# Side-chain recognition between a helical minibinder and a TerB family protein

The starting design was an 87-residue, three-helix minibinder directed at a TerB family tellurite resistance protein from Ignavibacteriota. Nothing was tested at the bench: all structures and all effects on binding were computed.

Target sequence: MIPEFKSLNPEEAQLMLDAPALLTILIAGVEGEIDNKEKDWAVRIAQFRARDRHSIMQNYYEEVSGHFNETLESLLKTLPKDTEERSKYIINELKKINNIIPKLDKKFASEFYKGYLAFRVQVAKASGGLWGYGSISREEQKIIDMEILKPPKED

Starting binder: SEKDKEEYREVVQEMLSMMLKEAEEYIKKEVKKKPLSEKERIELYERMKKKIYDFFAQDKTSYQDILLEEIEKFLKKLKYLIFVKFA

Predicted structure:
Amino acid sequence: MIPEFKSLNPEEAQLMLDAPALLTILIAGVEGEIDNKEKDWAVRIAQFRARDRHSIMQNYYEEVSGHFNETLESLLKTLPKDTEERSKYIINELKKINNIIPKLDKKFASEFYKGYLAFRVQVAKASGGLWGYGSISREEQKIIDMEILKPPKED
Amino acid sequence: SEKDKEEYREVVQEMLSMMLKEAEEYIKKEVKKKPLSEKERIELYERMKKKIYDFFAQDKTSYQDILLEEIEKFLKKLKYLIFVKFA
Repeated sequence: MIPEFKSLNPEEAQLMLDAPALLTILIAGVEGEIDNKEKDWAVRIAQFRARDRHSIMQNYYEEVSGHFNETLESLLKTLPKDTEERSKYIINELKKINNIIPKLDKKFASEFYKGYLAFRVQVAKASGGLWGYGSISREEQKIIDMEILKPPKED
Repeated sequence: SEKDKEEYREVVQEMLSMMLKEAEEYIKKEVKKKPLSEKERIELYERMKKKIYDFFAQDKTSYQDILLEEIEKFLKKLKYLIFVKFA
């Protein structure tokens, strides 16, 4: 368990670690299957963030990126097979993070939220083809426009 | 600290290399569809340049100078693809 999760129980910690894979499935899989290109982009974003050694998020993304493919495979085995049912399930799971955020260090929670915002957009752009017109589909945009996680409280 | 900077540079280079491979395929396709005028090539370059900056603008990094340096190297390669290789 990474030090930033010392206040969390094992199920809460695992949900935090599953979150990037859950987001990837939700966004890139909104219309069905997720291809290898989309998976590669998601893990690369996590690796990119893990190499910022001065980031408060470094330990988190190192753990995420080190297990990303295993986490993704495990989730795809256990999540609902129907795409719409799968999306609803993932949204409800991700919303539980709103109860976890108040237990985290405030700076970490703030940076996690900013990372969450960026990750959704980056995955959506990669899914639609980075260089083409209309890189974010209508269905992906609907998910991005949802307020799944709320901004953490500021002091 | 110098090792940390080099490790960061390496992952940025890998990410940009993946983007460049996709960019080359995209430019090749666009040029084969129809000949592009000089104005159209400039527009293509500016659009692709904006997409790179927009992609990374979502993340703040402790190594912003390294990121920008690597993006400039990418942009030189992108110019070569648009204005020289697939001219």

The binder's first helix lay along a target helix bearing Trp41, Arg44, Phe48 and Arg51. Its first two helices together surrounded Trp131, in a target loop, while the loop after its second helix met target Arg49, Asp52 and His54. Each variant was compared with the parent, the best design up to that point.

## 1. M48Y

Binder Met48, in the second helix, rested against target Trp131. The predicted effect of M48Y on binding was unfavorable.

The tyrosine kept that contact and hydrogen-bonded to target Tyr133. However, binder Tyr26 left Trp131, and hydrogen bonds from binder Arg47 to the Trp131 backbone and from binder Glu22 to target Trp41 disappeared. The rigid ring probably disturbed neighbors that flexible methionine had accommodated.

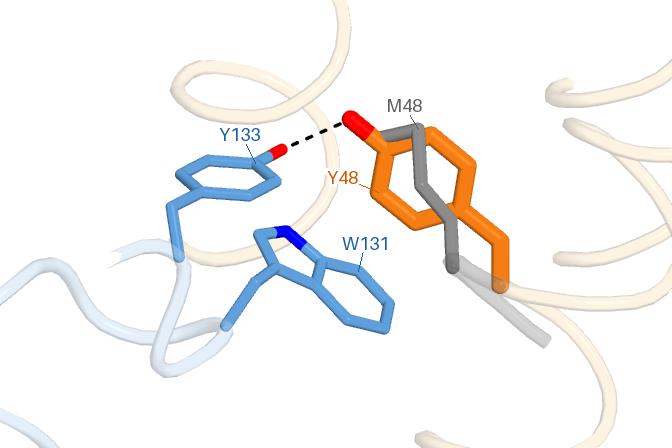
M48Y beside target Trp131 and Tyr133, with the old side chain gray, the new one orange and target residues blue. In every panel, a dashed line is a polar contact in that particular model; the description keeps to bonds found in a majority of the models.

## 2. K51N

Binder Lys51, also in the second helix, lay against target Trp131 and hydrogen-bonded to the backbone of Gly132. Incorporating K51N left predicted affinity about the same, and the parent was retained.

Asparagine still touched Trp131 and bonded to the backbone of target Leu130 instead. Neither lysine's charge nor its particular hydrogen bond appeared necessary.

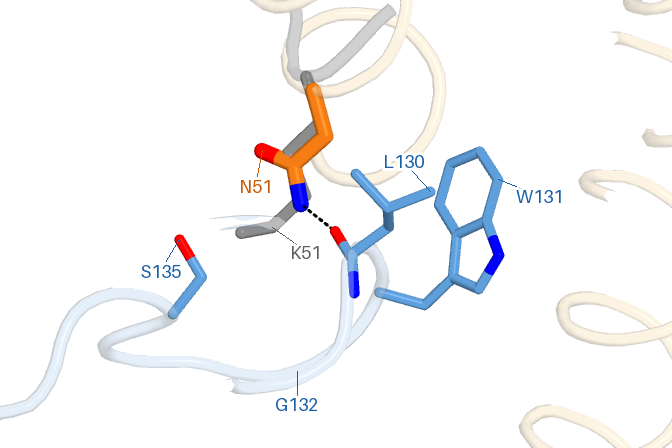
K51N with target Leu130, Trp131 and Gly132.

## 3. E14R and S62P

Binder Glu14, in the first helix, formed a salt bridge with target Arg44. Binder Ser62, in the loop, hydrogen-bonded to target Asp52 through both backbone and side chain, and touched His54. With E14R and S62P together, the modelled grip loosened greatly.

Arg14 placed a positive charge beside Arg44. Proline, which has neither a backbone NH nor a hydroxyl, merely touched Asp52, and binder Thr61 and Tyr63 also lost their interactions with that aspartate. Either mutation could plausibly have done harm, and their shares could not be separated.

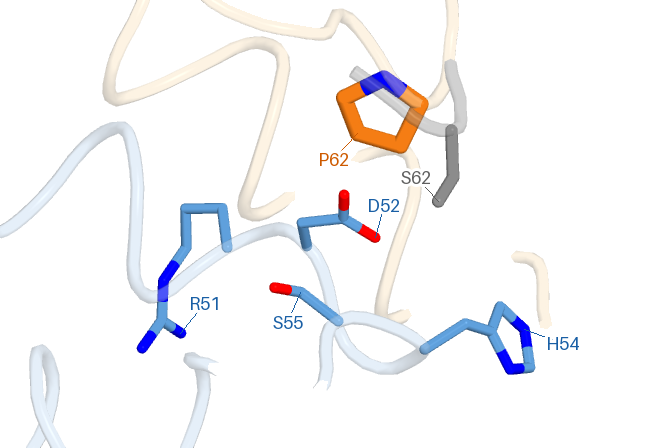
S62P with target Arg51, Asp52 and His54.

## 4. Y26N and R47N

Binder Tyr26, in the first helix, covered target Trp131 and Gly132. Binder Arg47, in the second, hydrogen-bonded to target Tyr133 and the Trp131 backbone. The computed effect of Y26N with R47N was essentially neutral, so the parent stood.

Asn26 still touched Trp131, while Asn47 made no lasting contact. Binder Lys51 picked up a hydrogen bond to the Trp131 backbone, which may have compensated for the losses.

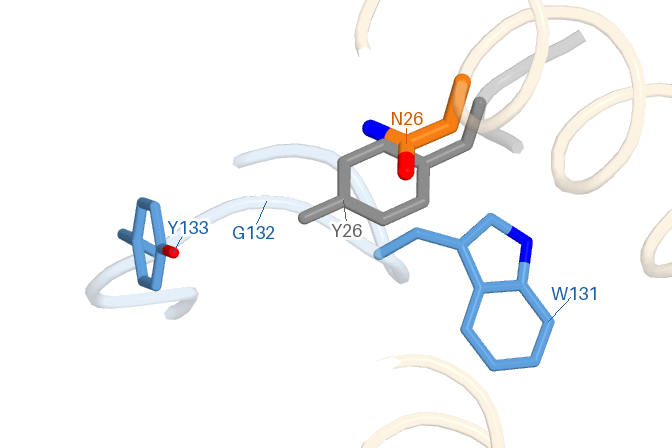
Y26N with target Trp131, Gly132 and Tyr133.

## 5. M18R

Binder Met18, in the first helix, nestled against target Trp41 and Arg44. Introducing M18R was predicted to reduce affinity.

The arginine kept both contacts and gained a salt bridge to target Asp40, but brought its charge close to Arg44. Repulsion and the cost of shedding water likely outweighed the new ion pair.

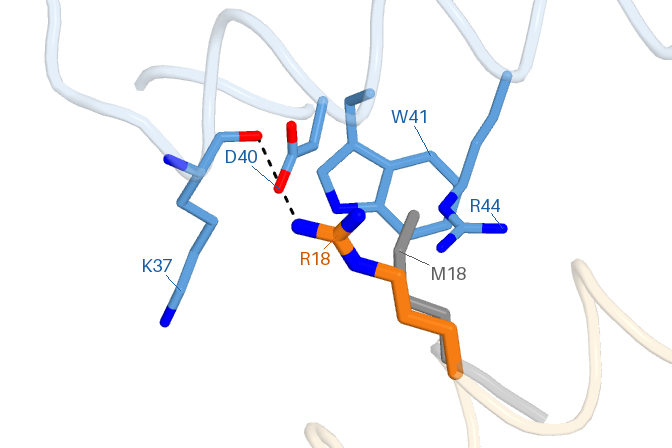
M18R with target Asp40, Trp41 and Arg44.

## 6. D59F

Binder Asp59, in the loop, touched target Phe48, formed a salt bridge with Arg49 and hydrogen-bonded to Gln122. D59F made the binder's predicted hold much weaker.

The phenylalanine contacted all of these residues and target Ile45, but could form no polar bonds with its side chain. Hydrogen bonds from binder Phe55 to Gln122 and from binder Thr61 to target Asp52 were lost too. A bulky nonpolar ring seemed to displace the loop at this partly polar site.

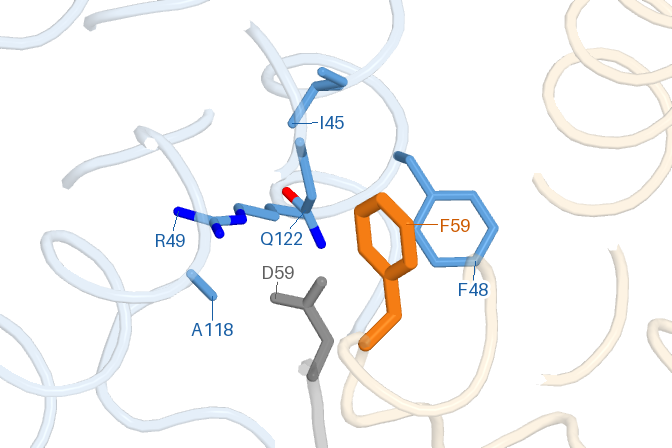
D59F with target Ile45, Phe48, Arg49 and Gln122.

## 7. Y26L

Y26L changed only binder Tyr26, which spanned target Trp131 and Gly132. Its modelled effect on binding was unfavorable.

Leucine reached Trp131 but not Gly132, and binder Glu22 gained a salt bridge to target Lys37. Asparagine had lost the same Gly132 contact without penalty when paired with R47N, so the contacts did not fully explain this result.

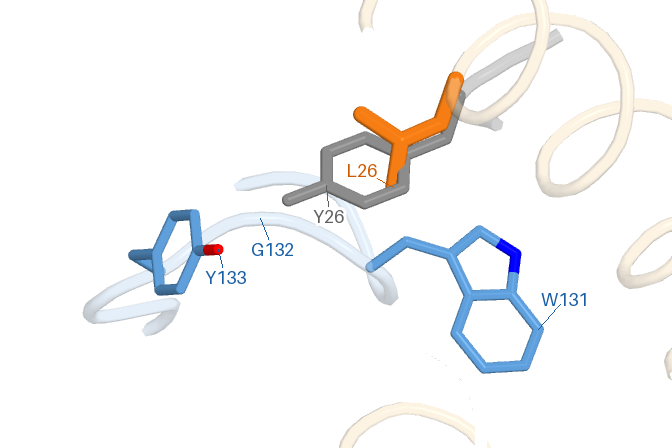
Y26L with target Trp131, Gly132 and Tyr133.

## 8. D4N and F55G

Binder Asp4, early in the first helix, touched target Arg53. Binder Phe55, in the second helix, sat among target Trp41, Ile45, Gln122 and Leu130. Combining D4N and F55G was predicted to reduce affinity sharply.

Asn4 kept its contact, whereas Gly55 retained only a backbone hydrogen bond to Gln122. Binder Glu22 also lost its bond to Trp41. An emptied hydrophobic pocket, together with glycine's poor helix propensity, was the likelier cause, although F55G was not examined alone.

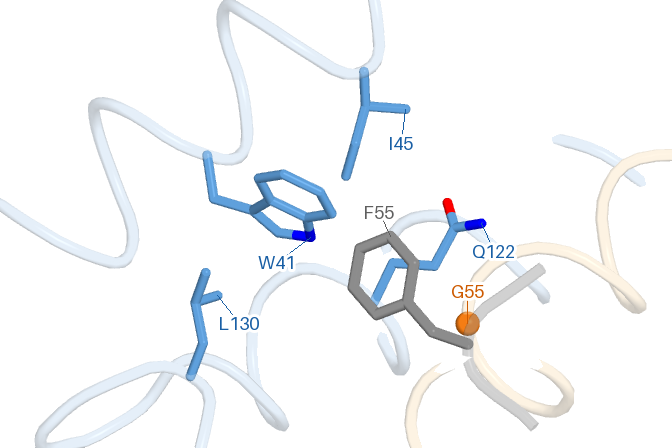
F55G with target Trp41, Ile45, Gln122 and Leu130.

## 9. D4R

D4R reversed the charge of binder Asp4, next to target Arg53. The computed grip stayed about as it was, and the mutation was not kept.

The arginine left Arg53 and only grazed target Gln58. Binder Glu7 lost its salt bridge to Arg53, and a few packing contacts shifted elsewhere. This exposed edge of the interface apparently contributed little.

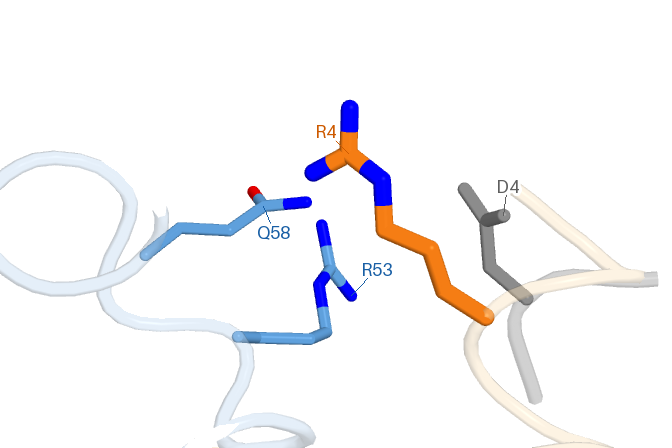
D4R with target Arg53 and Gln58.

## 10. D59Q

D59Q replaced the binder aspartate that engaged target Phe48, Arg49 and Gln122. The predicted effect on binding was favorable, and this variant became the parent.

Glutamine lay against Arg49 and hydrogen-bonded to it, giving up the salt bridge and the other contacts. The contacts alone did not account for the gain. A neutral amide may have been cheaper to bury than a carboxylate while remaining, unlike phenylalanine, polar and flexible.

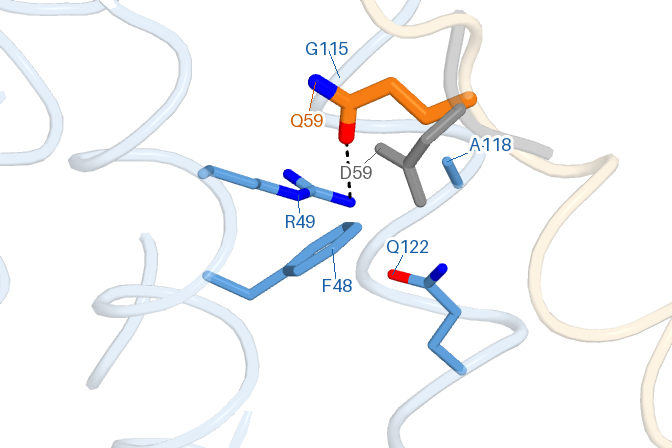
D59Q with target Phe48, Arg49 and Gln122.

## 11. I52A

Binder Ile52, in the second helix, bordered target Trp131. Incorporating I52A raised predicted affinity, and the mutation joined D59Q in the parent.

Alanine still touched Trp131, and the only loss was a contact between binder Glu22 and target Trp41. The smaller side chain may have let the indole settle more comfortably, and alanine also favors a helix more than β-branched isoleucine does.

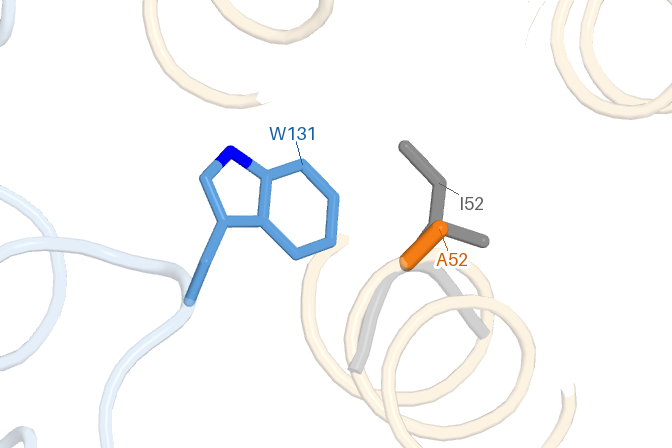
I52A beside target Trp131.

## 12. K51S

K51S shortened binder Lys51, which touched target Trp131 and bonded to the Gly132 backbone. The modelled hold was practically unchanged, and lysine stayed.

Serine kept the Trp131 contact without the hydrogen bond, and binder Glu22 again touched target Trp41. Like the asparagine variant, this suggested that position 51 tolerated small polar residues.

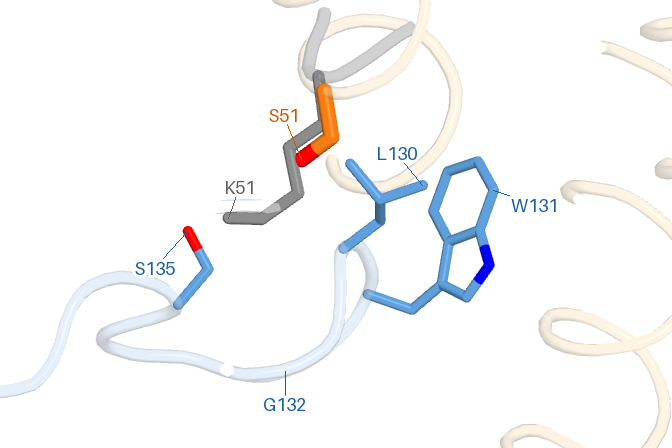
K51S with target Leu130, Trp131 and Gly132.

## 13. R47W and F55S

Binder Arg47 bonded to target Tyr133 and the Trp131 backbone. Binder Phe55 was enclosed by target Trp41, Ile45, Gln122, Lys125 and Leu130. The computed effect of R47W with F55S was strongly unfavorable.

Trp47 leaned on Trp131 without hydrogen bonding, Ser55 only brushed Gln122, and binder Glu22 and Lys51 shifted their bonds to the Leu130 backbone. Since Arg47 had been replaced without penalty in variant 4, suspicion fell again on the loss of Phe55, though the bulky tryptophan may have contributed.

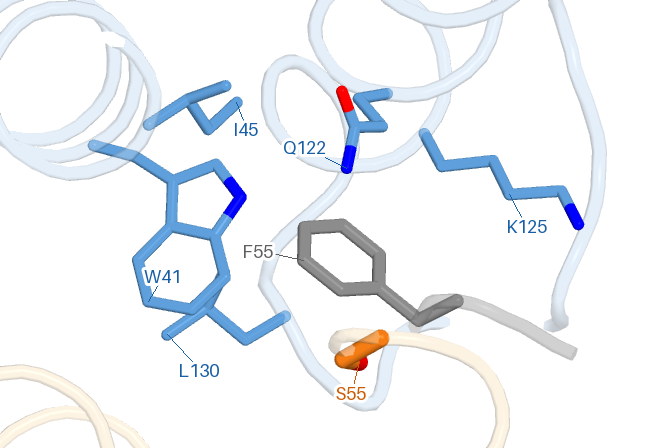
F55S with target Trp41, Ile45, Gln122, Lys125 and Leu130.

## 14. Y63H

Binder Tyr63, in the loop, lay across target Asp52 and His54. Introducing Y63H was predicted to lower affinity.

Histidine touched Asp52 but no longer His54. The smaller, more polar ring probably covered this target loop less well.

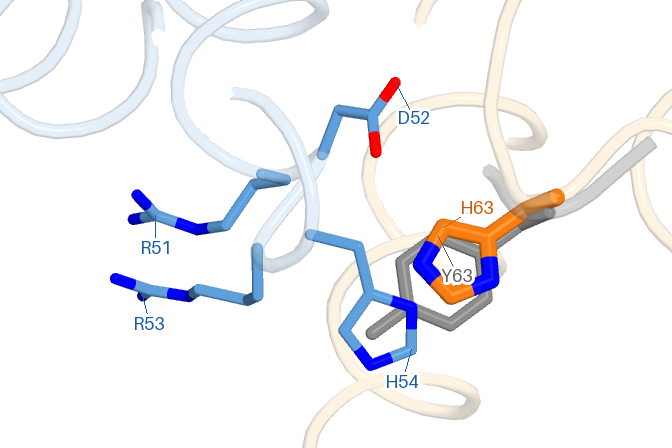
Y63H with target Asp52, Arg53 and His54.

## 15. M15V

In the parent, binder Met15 extended from the first helix to target Arg44 and Phe48. M15V loosened the predicted grip.

Valine contacted target Trp41 and Arg44 but lost Phe48. It was probably too short to reach along this stretch of target helix, and its branching is less suited to a helical position.

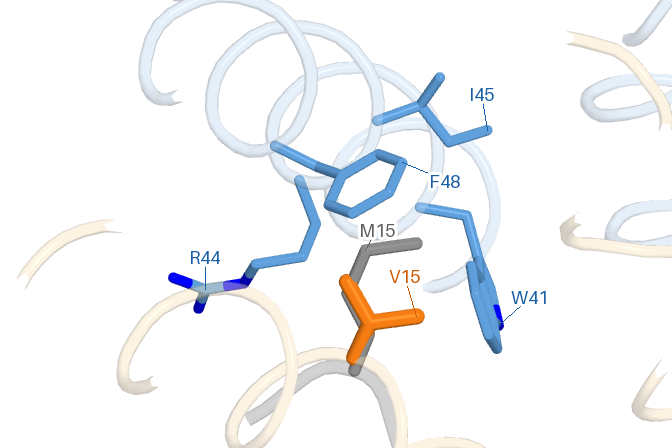
M15V with target Trp41, Arg44 and Phe48.

## 16. Y8F and E38L

Binder Tyr8, in the first helix, rested on target Phe48 and Arg51. Binder Glu38, in the second, had no stable contact with the target. The modelled effect of Y8F with E38L was favorable, and both passed into the parent.

Phe8 kept the tyrosine's partners, and Leu38 remained away from the target. Binder Thr61 and Leu67 closed onto Phe48, while binder Gln59 lost its hydrogen bond to target Arg49. Removing the hydroxyl may have allowed closer packing around Phe48, but Leu38 could have acted through the binder's own fold, so neither mutation could be credited alone.

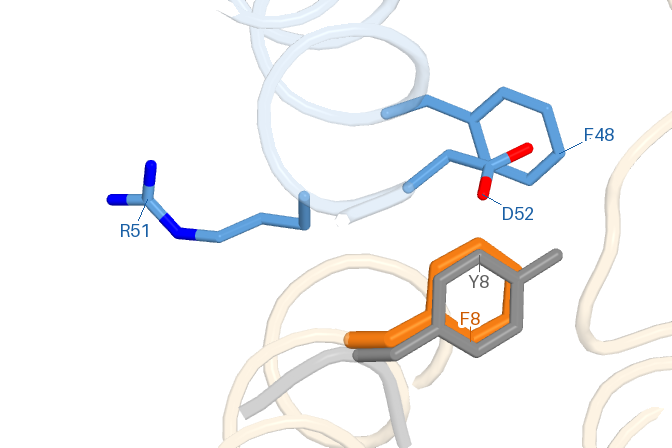
Y8F with target Phe48, Arg51 and Asp52.

## 17. S62N

Binder Ser62 held target Asp52 through backbone and side-chain hydrogen bonds and touched His54. Incorporating S62N reduced predicted affinity.

Asparagine kept the backbone bond, but its side chain bonded to the backbone of target Arg53 instead. Binder Gln59 regained its bond to target Arg49, yet binder Tyr63 left His54, and binder Thr61 and Leu67 withdrew from target Phe48. In keeping with the proline variant, a small hydroxyl directed at Asp52 seemed to position this loop best.

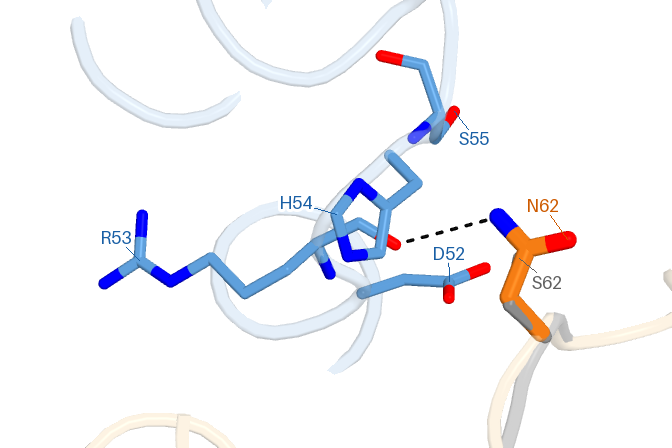
S62N with target Asp52, Arg53 and His54.

## 18. M19A and Y26F

Binder Met19, in the first helix, touched target Trp41, Leu130 and Trp131, while binder Tyr26 covered target Trp131 and Gly132. With M19A and Y26F, the computed hold weakened, and the parent was retained.

Ala19 kept the Trp41 contact and a backbone hydrogen bond to Trp131, but lost the packing against Leu130 and Trp131. Phe26 kept its contacts and added target Tyr133, to which binder Arg47 no longer bonded. Binder Phe55 also left target Ile45, and binder Phe56 moved from target Phe48 to Trp41. A gap left by methionine was a plausible cause, but the missing tyrosine hydroxyl could not be excluded.

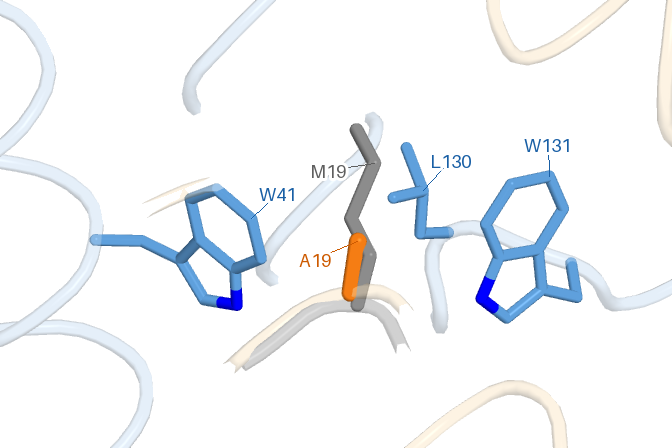
M19A with target Trp41, Leu130 and Trp131.

## The resulting design

The best design was variant 16, carrying Y8F, E38L, I52A and D59Q. It was predicted to bind far better than the starting design, and its interface was modelled with confidence.

Final binder: SEKDKEEFREVVQEMLSMMLKEAEEYIKKEVKKKPLSLKERIELYERMKKKAYDFFAQQKTSYQDILLEEIEKFLKKLKYLIFVKFA

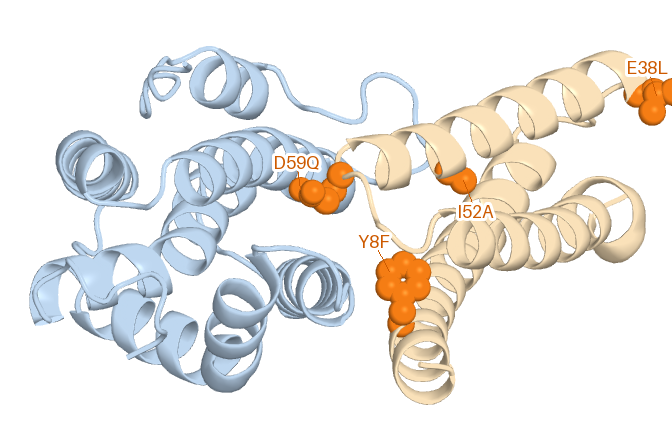
The final complex, with the target pale blue, the binder pale orange and side chains that differ from the start as orange spheres.

## What the predictions favored

The predictions favored nonpolar coverage of target Trp41, Phe48 and Trp131. Long, flexible, uncharged side chains suited binder positions 15, 18 and 48, and probably 19. A large aromatic residue at 55 appeared central to filling the pocket beside target Ile45 and Leu130, although it was only ever changed alongside another position. Alanine was preferred to isoleucine at 52, and phenylalanine at 8 was favored in combination with leucine at 38.

In the binder's loop, the preferred residues were glutamine at 59 beside target Arg49, serine at 62 to bond with target Asp52, and tyrosine at 63 to reach target His54. Positions 4 and 51 were permissive. Position 26 gave mixed results, with nothing improving on tyrosine.

The predictions argued against positive charge near target Arg44, a bulky ring at binder position 48 or 59, and shortened side chains at 15, 19 or 55. A new hydrogen bond or salt bridge was no guarantee of better predicted binding when it came with repulsion or disturbed the surrounding packing.